Side-chain changes in a nanobody designed against a Bacillaceae protein

The target was a peptidase dimerization domain-containing protein from Bacillaceae.

Target sequence: MQATFKFKGRSSHAAASPHLGRSALDAVELMNIVVNYMREHMIDEARVHYAITNSGGFSPNVVQAEAEVMYLIRAPKPSQVKELVERVVKIAKGAALMTET

Starting nanobody, numbered sequentially along the chain: QVKLEESGGGSVQTGGSLRLTCAASGRSFSLYTVGWFRQAPGKEREFVSGIDWLGDTAGYADSVKGRFTISRDNAKNTVDLQMNSLKPEDTAIYYCAADSAVTVSPSPSYWDYWGQGTQVTVSS

Backbone model:
């Protein structure tokens, strides 16, 4: 199963107004880290992989207003895939909460 | 791609109730945040309500809070908007929208997929 996760942040100039920014790329990075920890808590036959499809732009001095990651989630049975997707969605929601995105 | 179809629109008296349904085809709603928007004649499309992927978090515009309830049924692949205590100012075309965003956005420009709309008319 393929699932796309979009995060929306708040852009600002990273040096001039850092307290006003909320990075969507930070949310993507936190989500990916936690999913990597989830891999030790899956069945042996499960596979979870991802690609960052939007890192939020080319300017390091601008807080990323948008970012996107695509996940590929596989398991032998459809019910196992559904359960893994629900776990990954919870991780994504947690990442958004922690980064206020 | 996901395709969206609204139903349940119609005419009702002030104080009445309607239930709108958004049905998805092509893909499951379980991979989308779903929202309802409305557009009255001569006005911009405005946010009404939205519900996240798991149904854990729902948002409402201030003008409908306490009167409207959004819910999702992943088994039926539908999202419903229960509209109670309807007022003439609720008259509009109501649109279902879907997006892969993790959180609900009130901005129409953030949403990738839209239904064709269903008319709701509330008479005095």

Every structure and outcome here was computed, and none rests on a binding measurement.

1. The first candidate carried Leu54Tyr in the nanobody's CDR2 loop. The starting design had no reliable placement on the target, so the leucine had no known partners. The change was predicted to diminish binding and was dropped. The tyrosine variant could not be placed either, leaving no contacts to explain the result.

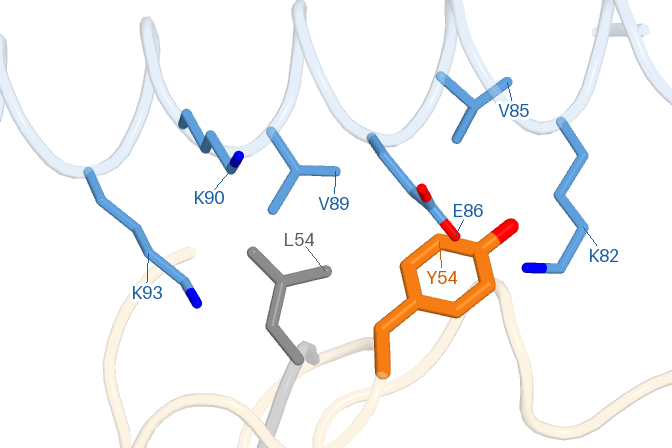
Leu54Tyr near target Glu86, Val89 and Lys90, with the old side chain gray, the new one orange and target residues blue. Only one of the repeated predictions is pictured each time, with dashes for its possible hydrogen bonds; the text counts only contacts that most of the models share.

2. Tyr110Asp altered a CDR3 residue whose partners were likewise unknown. By the model, this candidate was more likely to bind, and it became the parent sequence for further changes. Asp110 formed a salt bridge with Lys8, on a target strand, suggesting that a short, polar side chain suited this lysine better than an aromatic ring.

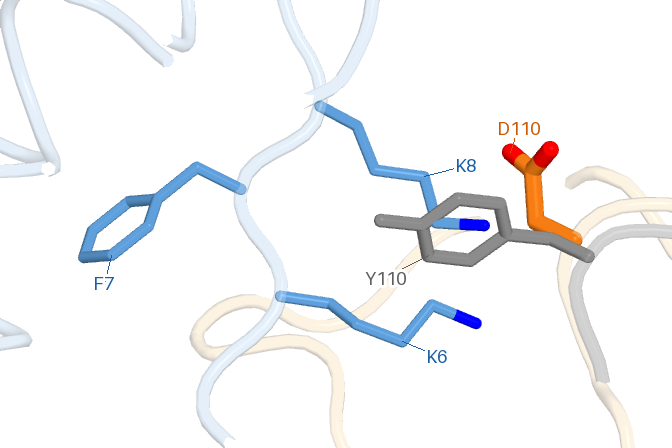
Tyr110Asp beside target Lys6, Phe7 and Lys8.

3. Leu54Phe was combined with Thr103Glu in CDR3. The leucine had rested against Glu86, Val89 and Lys90 along a target helix, while the threonine only grazed target Ala96 and Thr101. The pair was predicted to diminish binding sharply and was discarded. No dependable pose remained. A rigid ring may have crowded the helix, or the new charge may have been poorly accommodated.

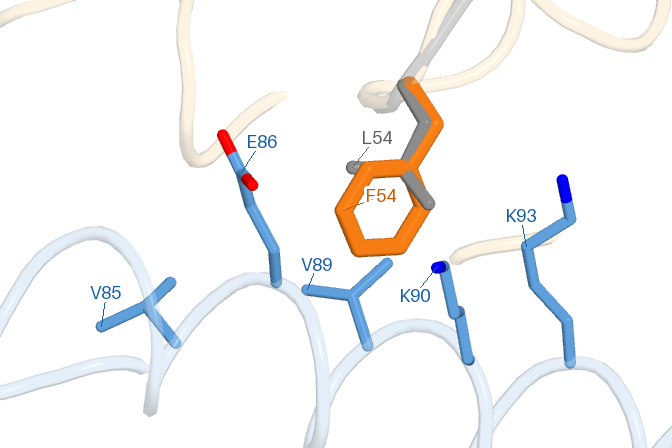
Leu54Phe overlaid on the parent's pose, near target Glu86, Val89 and Lys90.

4. Ala101Ile enlarged a CDR3 residue that had only brushed target Lys6 and Lys8. The change was predicted to boost binding and was kept. Isoleucine lay against both lysines, probably covering the nonpolar stems that alanine could scarcely reach. Binder Thr103 also gained a hydrogen bond to the backbone of target Thr101, although Asp110 lost its salt bridge.

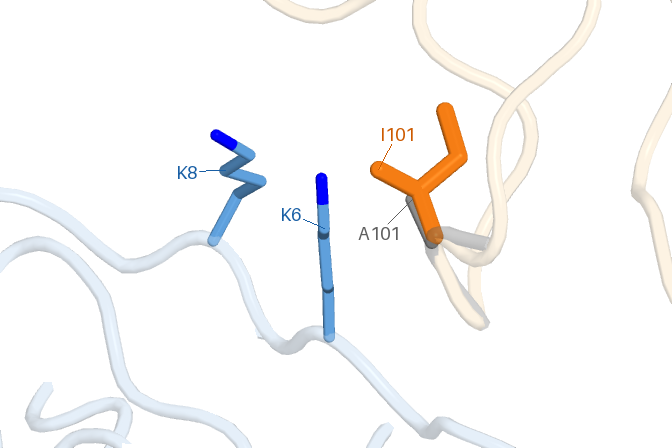
Ala101Ile with target Lys6 and Lys8.

5. Asp52Gln in CDR2 accompanied Val102Tyr in CDR3. The aspartate had formed a salt bridge with target Lys93. The valine had nestled among Phe5 and Phe7 of the target strand and Ala92 and Lys93 of the helix, its backbone hydrogen-bonded to that of Lys6. This candidate was far less likely to bind, by the model, and was set aside. Its placement became uncertain, plausibly through loss of the charge pair, a ring too large for the valine's niche, or both.

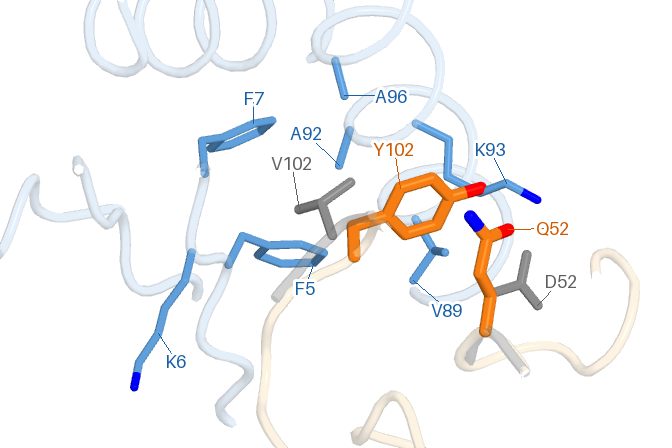
Val102Tyr and Asp52Gln overlaid on the parent's pose, with target Phe5, Phe7, Ala92 and Lys93.

6. Ser30Phe in CDR1 was paired with Ser100Arg in CDR3. Ser30 had made no lasting contact, whereas Ser100 touched target Thr4 and shared a backbone hydrogen bond with Lys6. Together the changes were predicted to boost binding, and both entered the parent sequence. Phe30 reached target Met1 and Val85, while Arg100 retained the serine's contacts. The added hydrophobic contact offered a likely explanation, though this candidate alone could not apportion the credit.

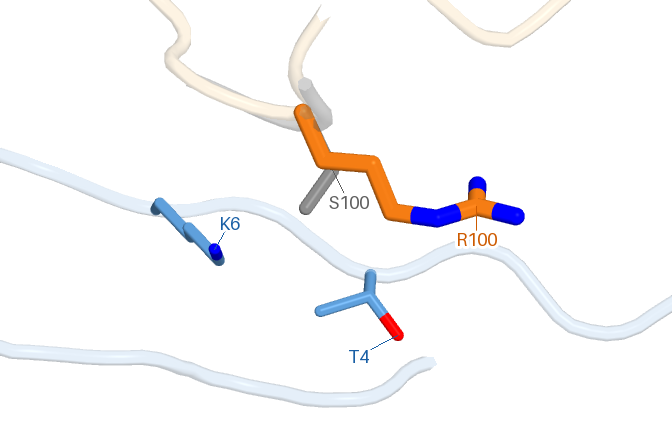
Ser100Arg near target Thr4 and Lys6.

7. The next candidate carried Trp53Leu in CDR2 and Asp110Asn. The tryptophan had lain against target Phe5 and Val89, and the aspartate against Lys8. The model found it more likely to bind, so both changes were retained. Leu53 and Asn110 kept those partners, and residue 53 added a hydrogen bond from its backbone to target Lys93. Binder Arg100 now touched target Lys6, while Leu54 lost contact with Lys90. A smaller residue at 53 may have let CDR2 settle closer, but neither change was tested alone.

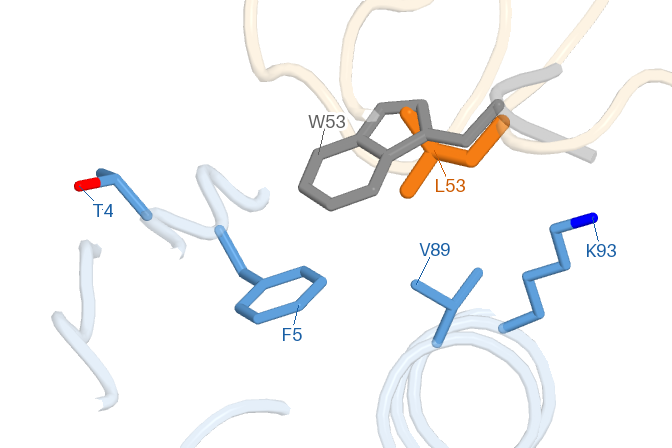
Trp53Leu among target Phe5, Val89 and Lys93.

8. Leu54Arg and Val102Ala replaced the leucine lying on target Glu86 and Val89 and the valine lodged between strand and helix. A steep fall in binding was predicted, and the parent sequence stood. The nanobody no longer adopted a trustworthy pose. Alanine could have left the niche underfilled, and arginine could have been unwelcome beside a valine on a lysine-rich helix.

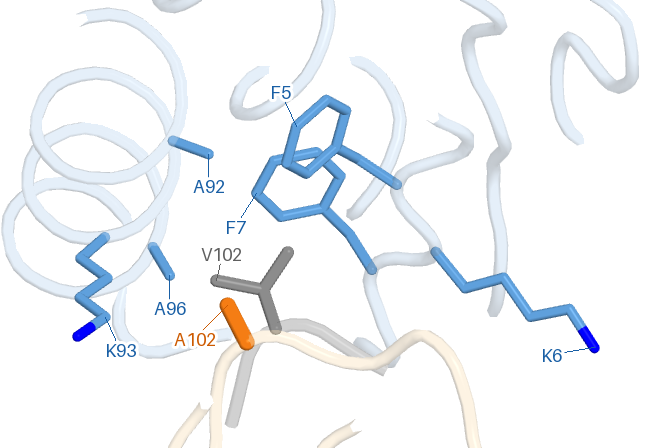
Val102Ala overlaid on the parent's pose, among target Phe5, Phe7, Ala92 and Lys93.

9. Leu31Pro in CDR1 came with Ile101Leu. Leu31 had contacted target Ala3 and Val85, and Ile101 had spanned Lys6 and Lys8. By the model, the candidate was less likely to bind, and it was not kept. Proline merely skimmed target Met1 and Ala3, and Leu101 held only Lys8. Binder Asp99 gained contact with Lys6, but Leu53 lost its hydrogen bond to Lys93. Poorer nonpolar coverage at either changed site could have been responsible.

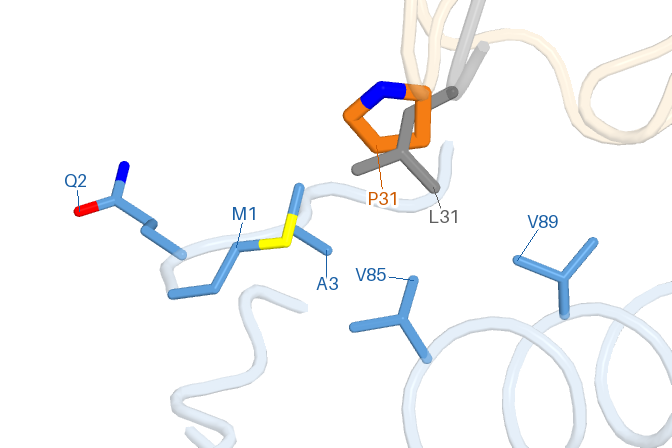
Leu31Pro near target Met1, Ala3 and Val85.

10. Arg100Ser restored the original serine where arginine had touched target Thr4 and Lys6. Predicted binding was essentially unchanged, and Arg100 stayed. Serine kept the Thr4 contact and the backbone hydrogen bond but otherwise lost touch with Lys6, while binder Asp52 drew against target Lys93. The arginine side chain thus seemed dispensable, pointing to Phe30 as the source of the sixth candidate's gain.

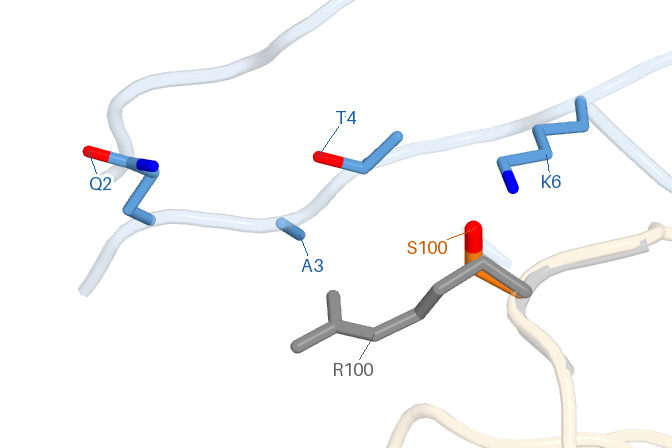
Arg100Ser beside target Thr4 and Lys6.

11. Arg100Ser was then combined with Asn110Asp, at the residue adjoining target Lys8. The model rated this candidate about as likely to bind as the parent sequence, which was retained. Ser100 and Asp52 behaved as in the previous candidate, and Asp110 recovered its salt bridge with Lys8. That bridge apparently added little, perhaps because an exposed charge pair competes with water.

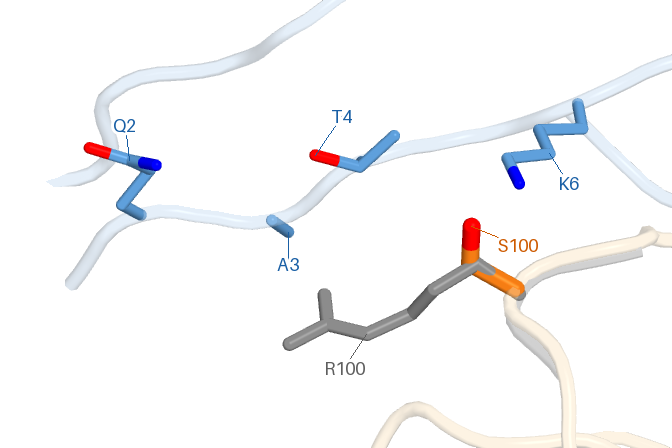
Arg100Ser with target Ala3, Thr4 and Lys6.

12. Leu53Met changed the residue that met target Phe5 and Val89 and hydrogen-bonded through its backbone to Lys93. It was predicted to boost binding and was carried forward. Methionine preserved all these interactions, and the neighbouring Asp52 nestled against target Lys93. Its flexible, unbranched chain may have fitted the gap between strand and helix better, although its own partners were the same.

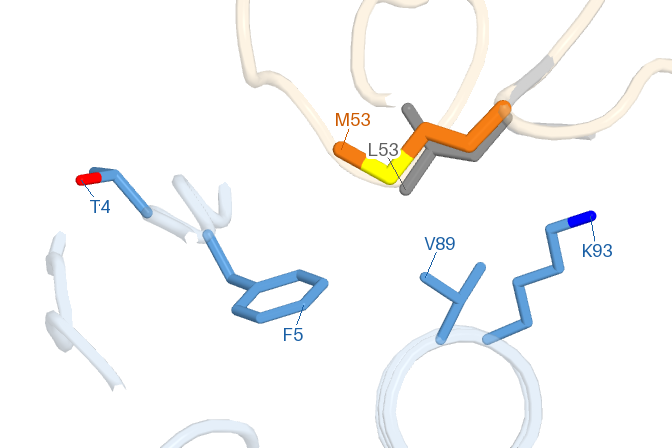
Leu53Met among target Phe5, Val89 and Lys93.

13. Leu31Met was joined by Asp56Glu in CDR2. The leucine had touched target Ala3 and Val85, and the aspartate had formed a salt bridge with Lys93. The pair made the nanobody less likely to bind, by the model, and was rejected. Met31 left Ala3 but contacted target Met1, Phe5, Val85 and Val89, and Glu56 kept the bridge. These contacts did not explain the decline; ordering longer, more flexible side chains may have carried a cost.

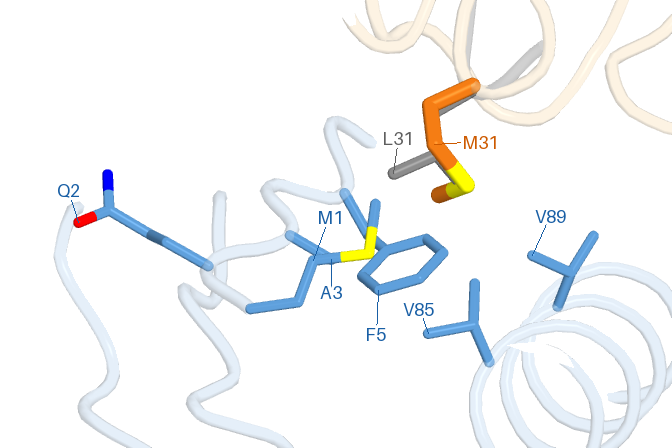
Leu31Met among target Met1, Ala3, Phe5, Val85 and Val89.

14. Ile101Val and Asn110Gln altered the residues beside target Lys8, of which the isoleucine also reached Lys6. They were predicted to diminish binding, and neither was adopted. Val101 touched only Lys6, while Gln110 remained against Lys8. Valine was probably too short to span both lysines, though the longer glutamine may also have contributed.

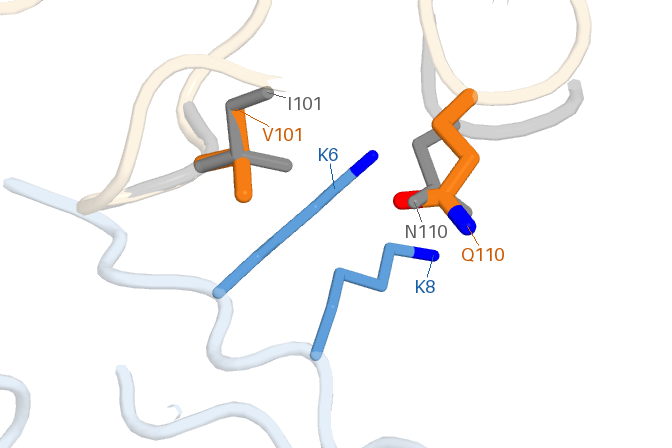
Ile101Val and Asn110Gln with target Lys6 and Lys8.

15. Arg100Tyr and Asn110Trp introduced aromatic rings where arginine had met target Thr4 and Lys6 and asparagine had met Lys8. The model judged the candidate less likely to bind, so the parent sequence remained. Both residues kept their predecessors' contacts, which therefore gave no explanation. A penalty for bulk at 110 would agree with the earlier gain on removing tyrosine there.

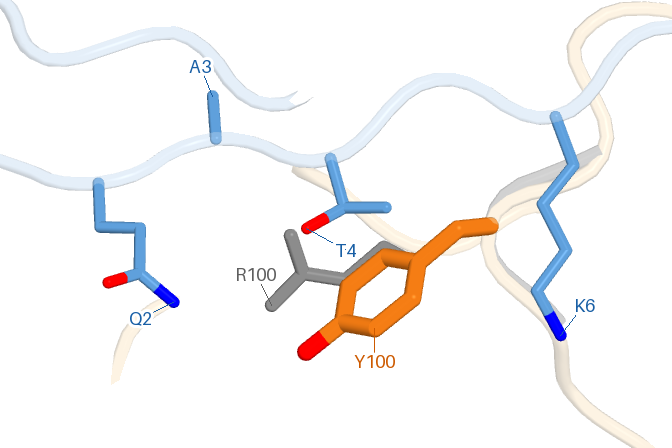
Arg100Tyr near target Thr4 and Lys6.

16. Arg100His alone replaced the arginine lying along target Thr4 and Lys6. No appreciable difference in binding was predicted, and arginine was kept. Like serine, histidine preserved the Thr4 contact and the backbone hydrogen bond while otherwise leaving Lys6, suggesting again that this position worked mainly through its backbone.

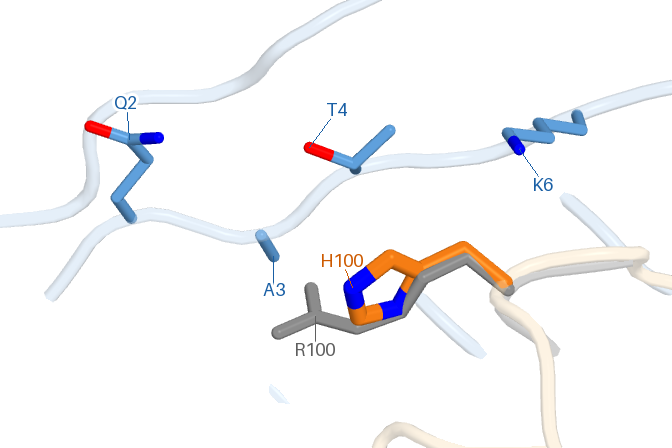
Arg100His beside target Thr4 and Lys6.

17. Arg100Lys was paired with Ile101Tyr, changing adjacent residues that had touched target Thr4 and Lys6, and Lys6 and Lys8, respectively. The candidate was predicted to diminish binding greatly and was discarded. Binder Lys100 kept the arginine's contacts, and Tyr101 added target Phe7. However, binder Phe30 lost target Met1, and Thr103 lost its hydrogen bond to target Thr101. Given the tolerance seen at 100, the bulky tyrosine was the likelier cause, perhaps by shifting the nanobody's seating.

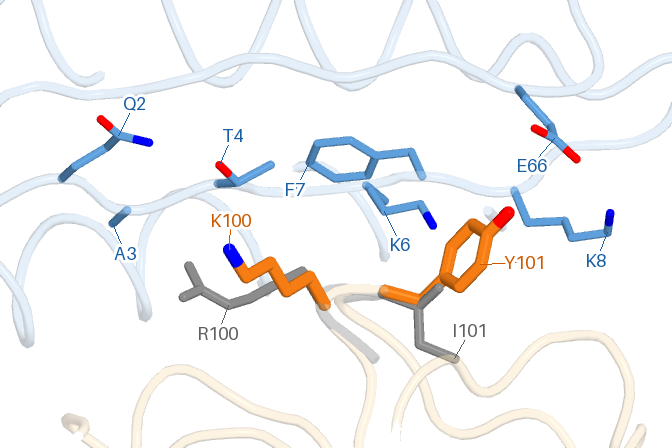
Arg100Lys and Ile101Tyr with target Thr4, Lys6, Phe7 and Lys8.

The best design was the twelfth candidate, which differed from the start by Ser30Phe, Trp53Met, Ser100Arg, Ala101Ile and Tyr110Asn. By the model, it was far more likely to bind than the starting nanobody, and its interface was predicted with confidence.

Final sequence: QVKLEESGGGSVQTGGSLRLTCAASGRSFFLYTVGWFRQAPGKEREFVSGIDMLGDTAGYADSVKGRFTISRDNAKNTVDLQMNSLKPEDTAIYYCAADRIVTVSPSPSNWDYWGQGTQVTVSS

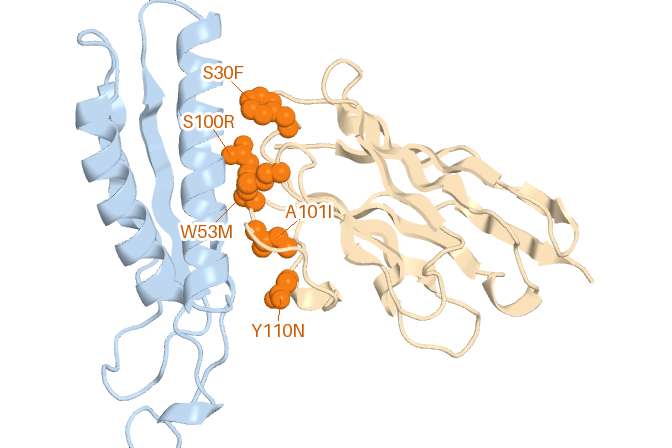
The final complex, with the target pale blue, the nanobody pale orange and side chains differing from the start as orange spheres.

The predictions favored hydrophobic side chains across the target's strand and helix: binder Phe30 and Leu31 around target Val85, Met53 on Phe5 and Val89, Leu54 on Glu86 and Val89, and Val102 between Phe5, Phe7 and Ala92. In CDR3, they favored backbone hydrogen bonds from residues 100 and 102 to target Lys6, with isoleucine at 101 spanning Lys6 and Lys8. Acidic residues met the lysines, binder Asp52 and Asp56 pairing with Lys93, and Asp99 and Asp112 with Lys6. Position 100 accepted arginine, serine or histidine, while 110 suited a short polar residue, charged or neutral.

The predictions argued against aromatic rings at binder positions 54, 101, 102 and 110, shorter residues at 101 or 102, and proline at 31. Candidates that removed the charge at 52 or introduced one at 54 or 103 also fared badly. Most of these warnings came from paired changes, so they were less certain for any single position.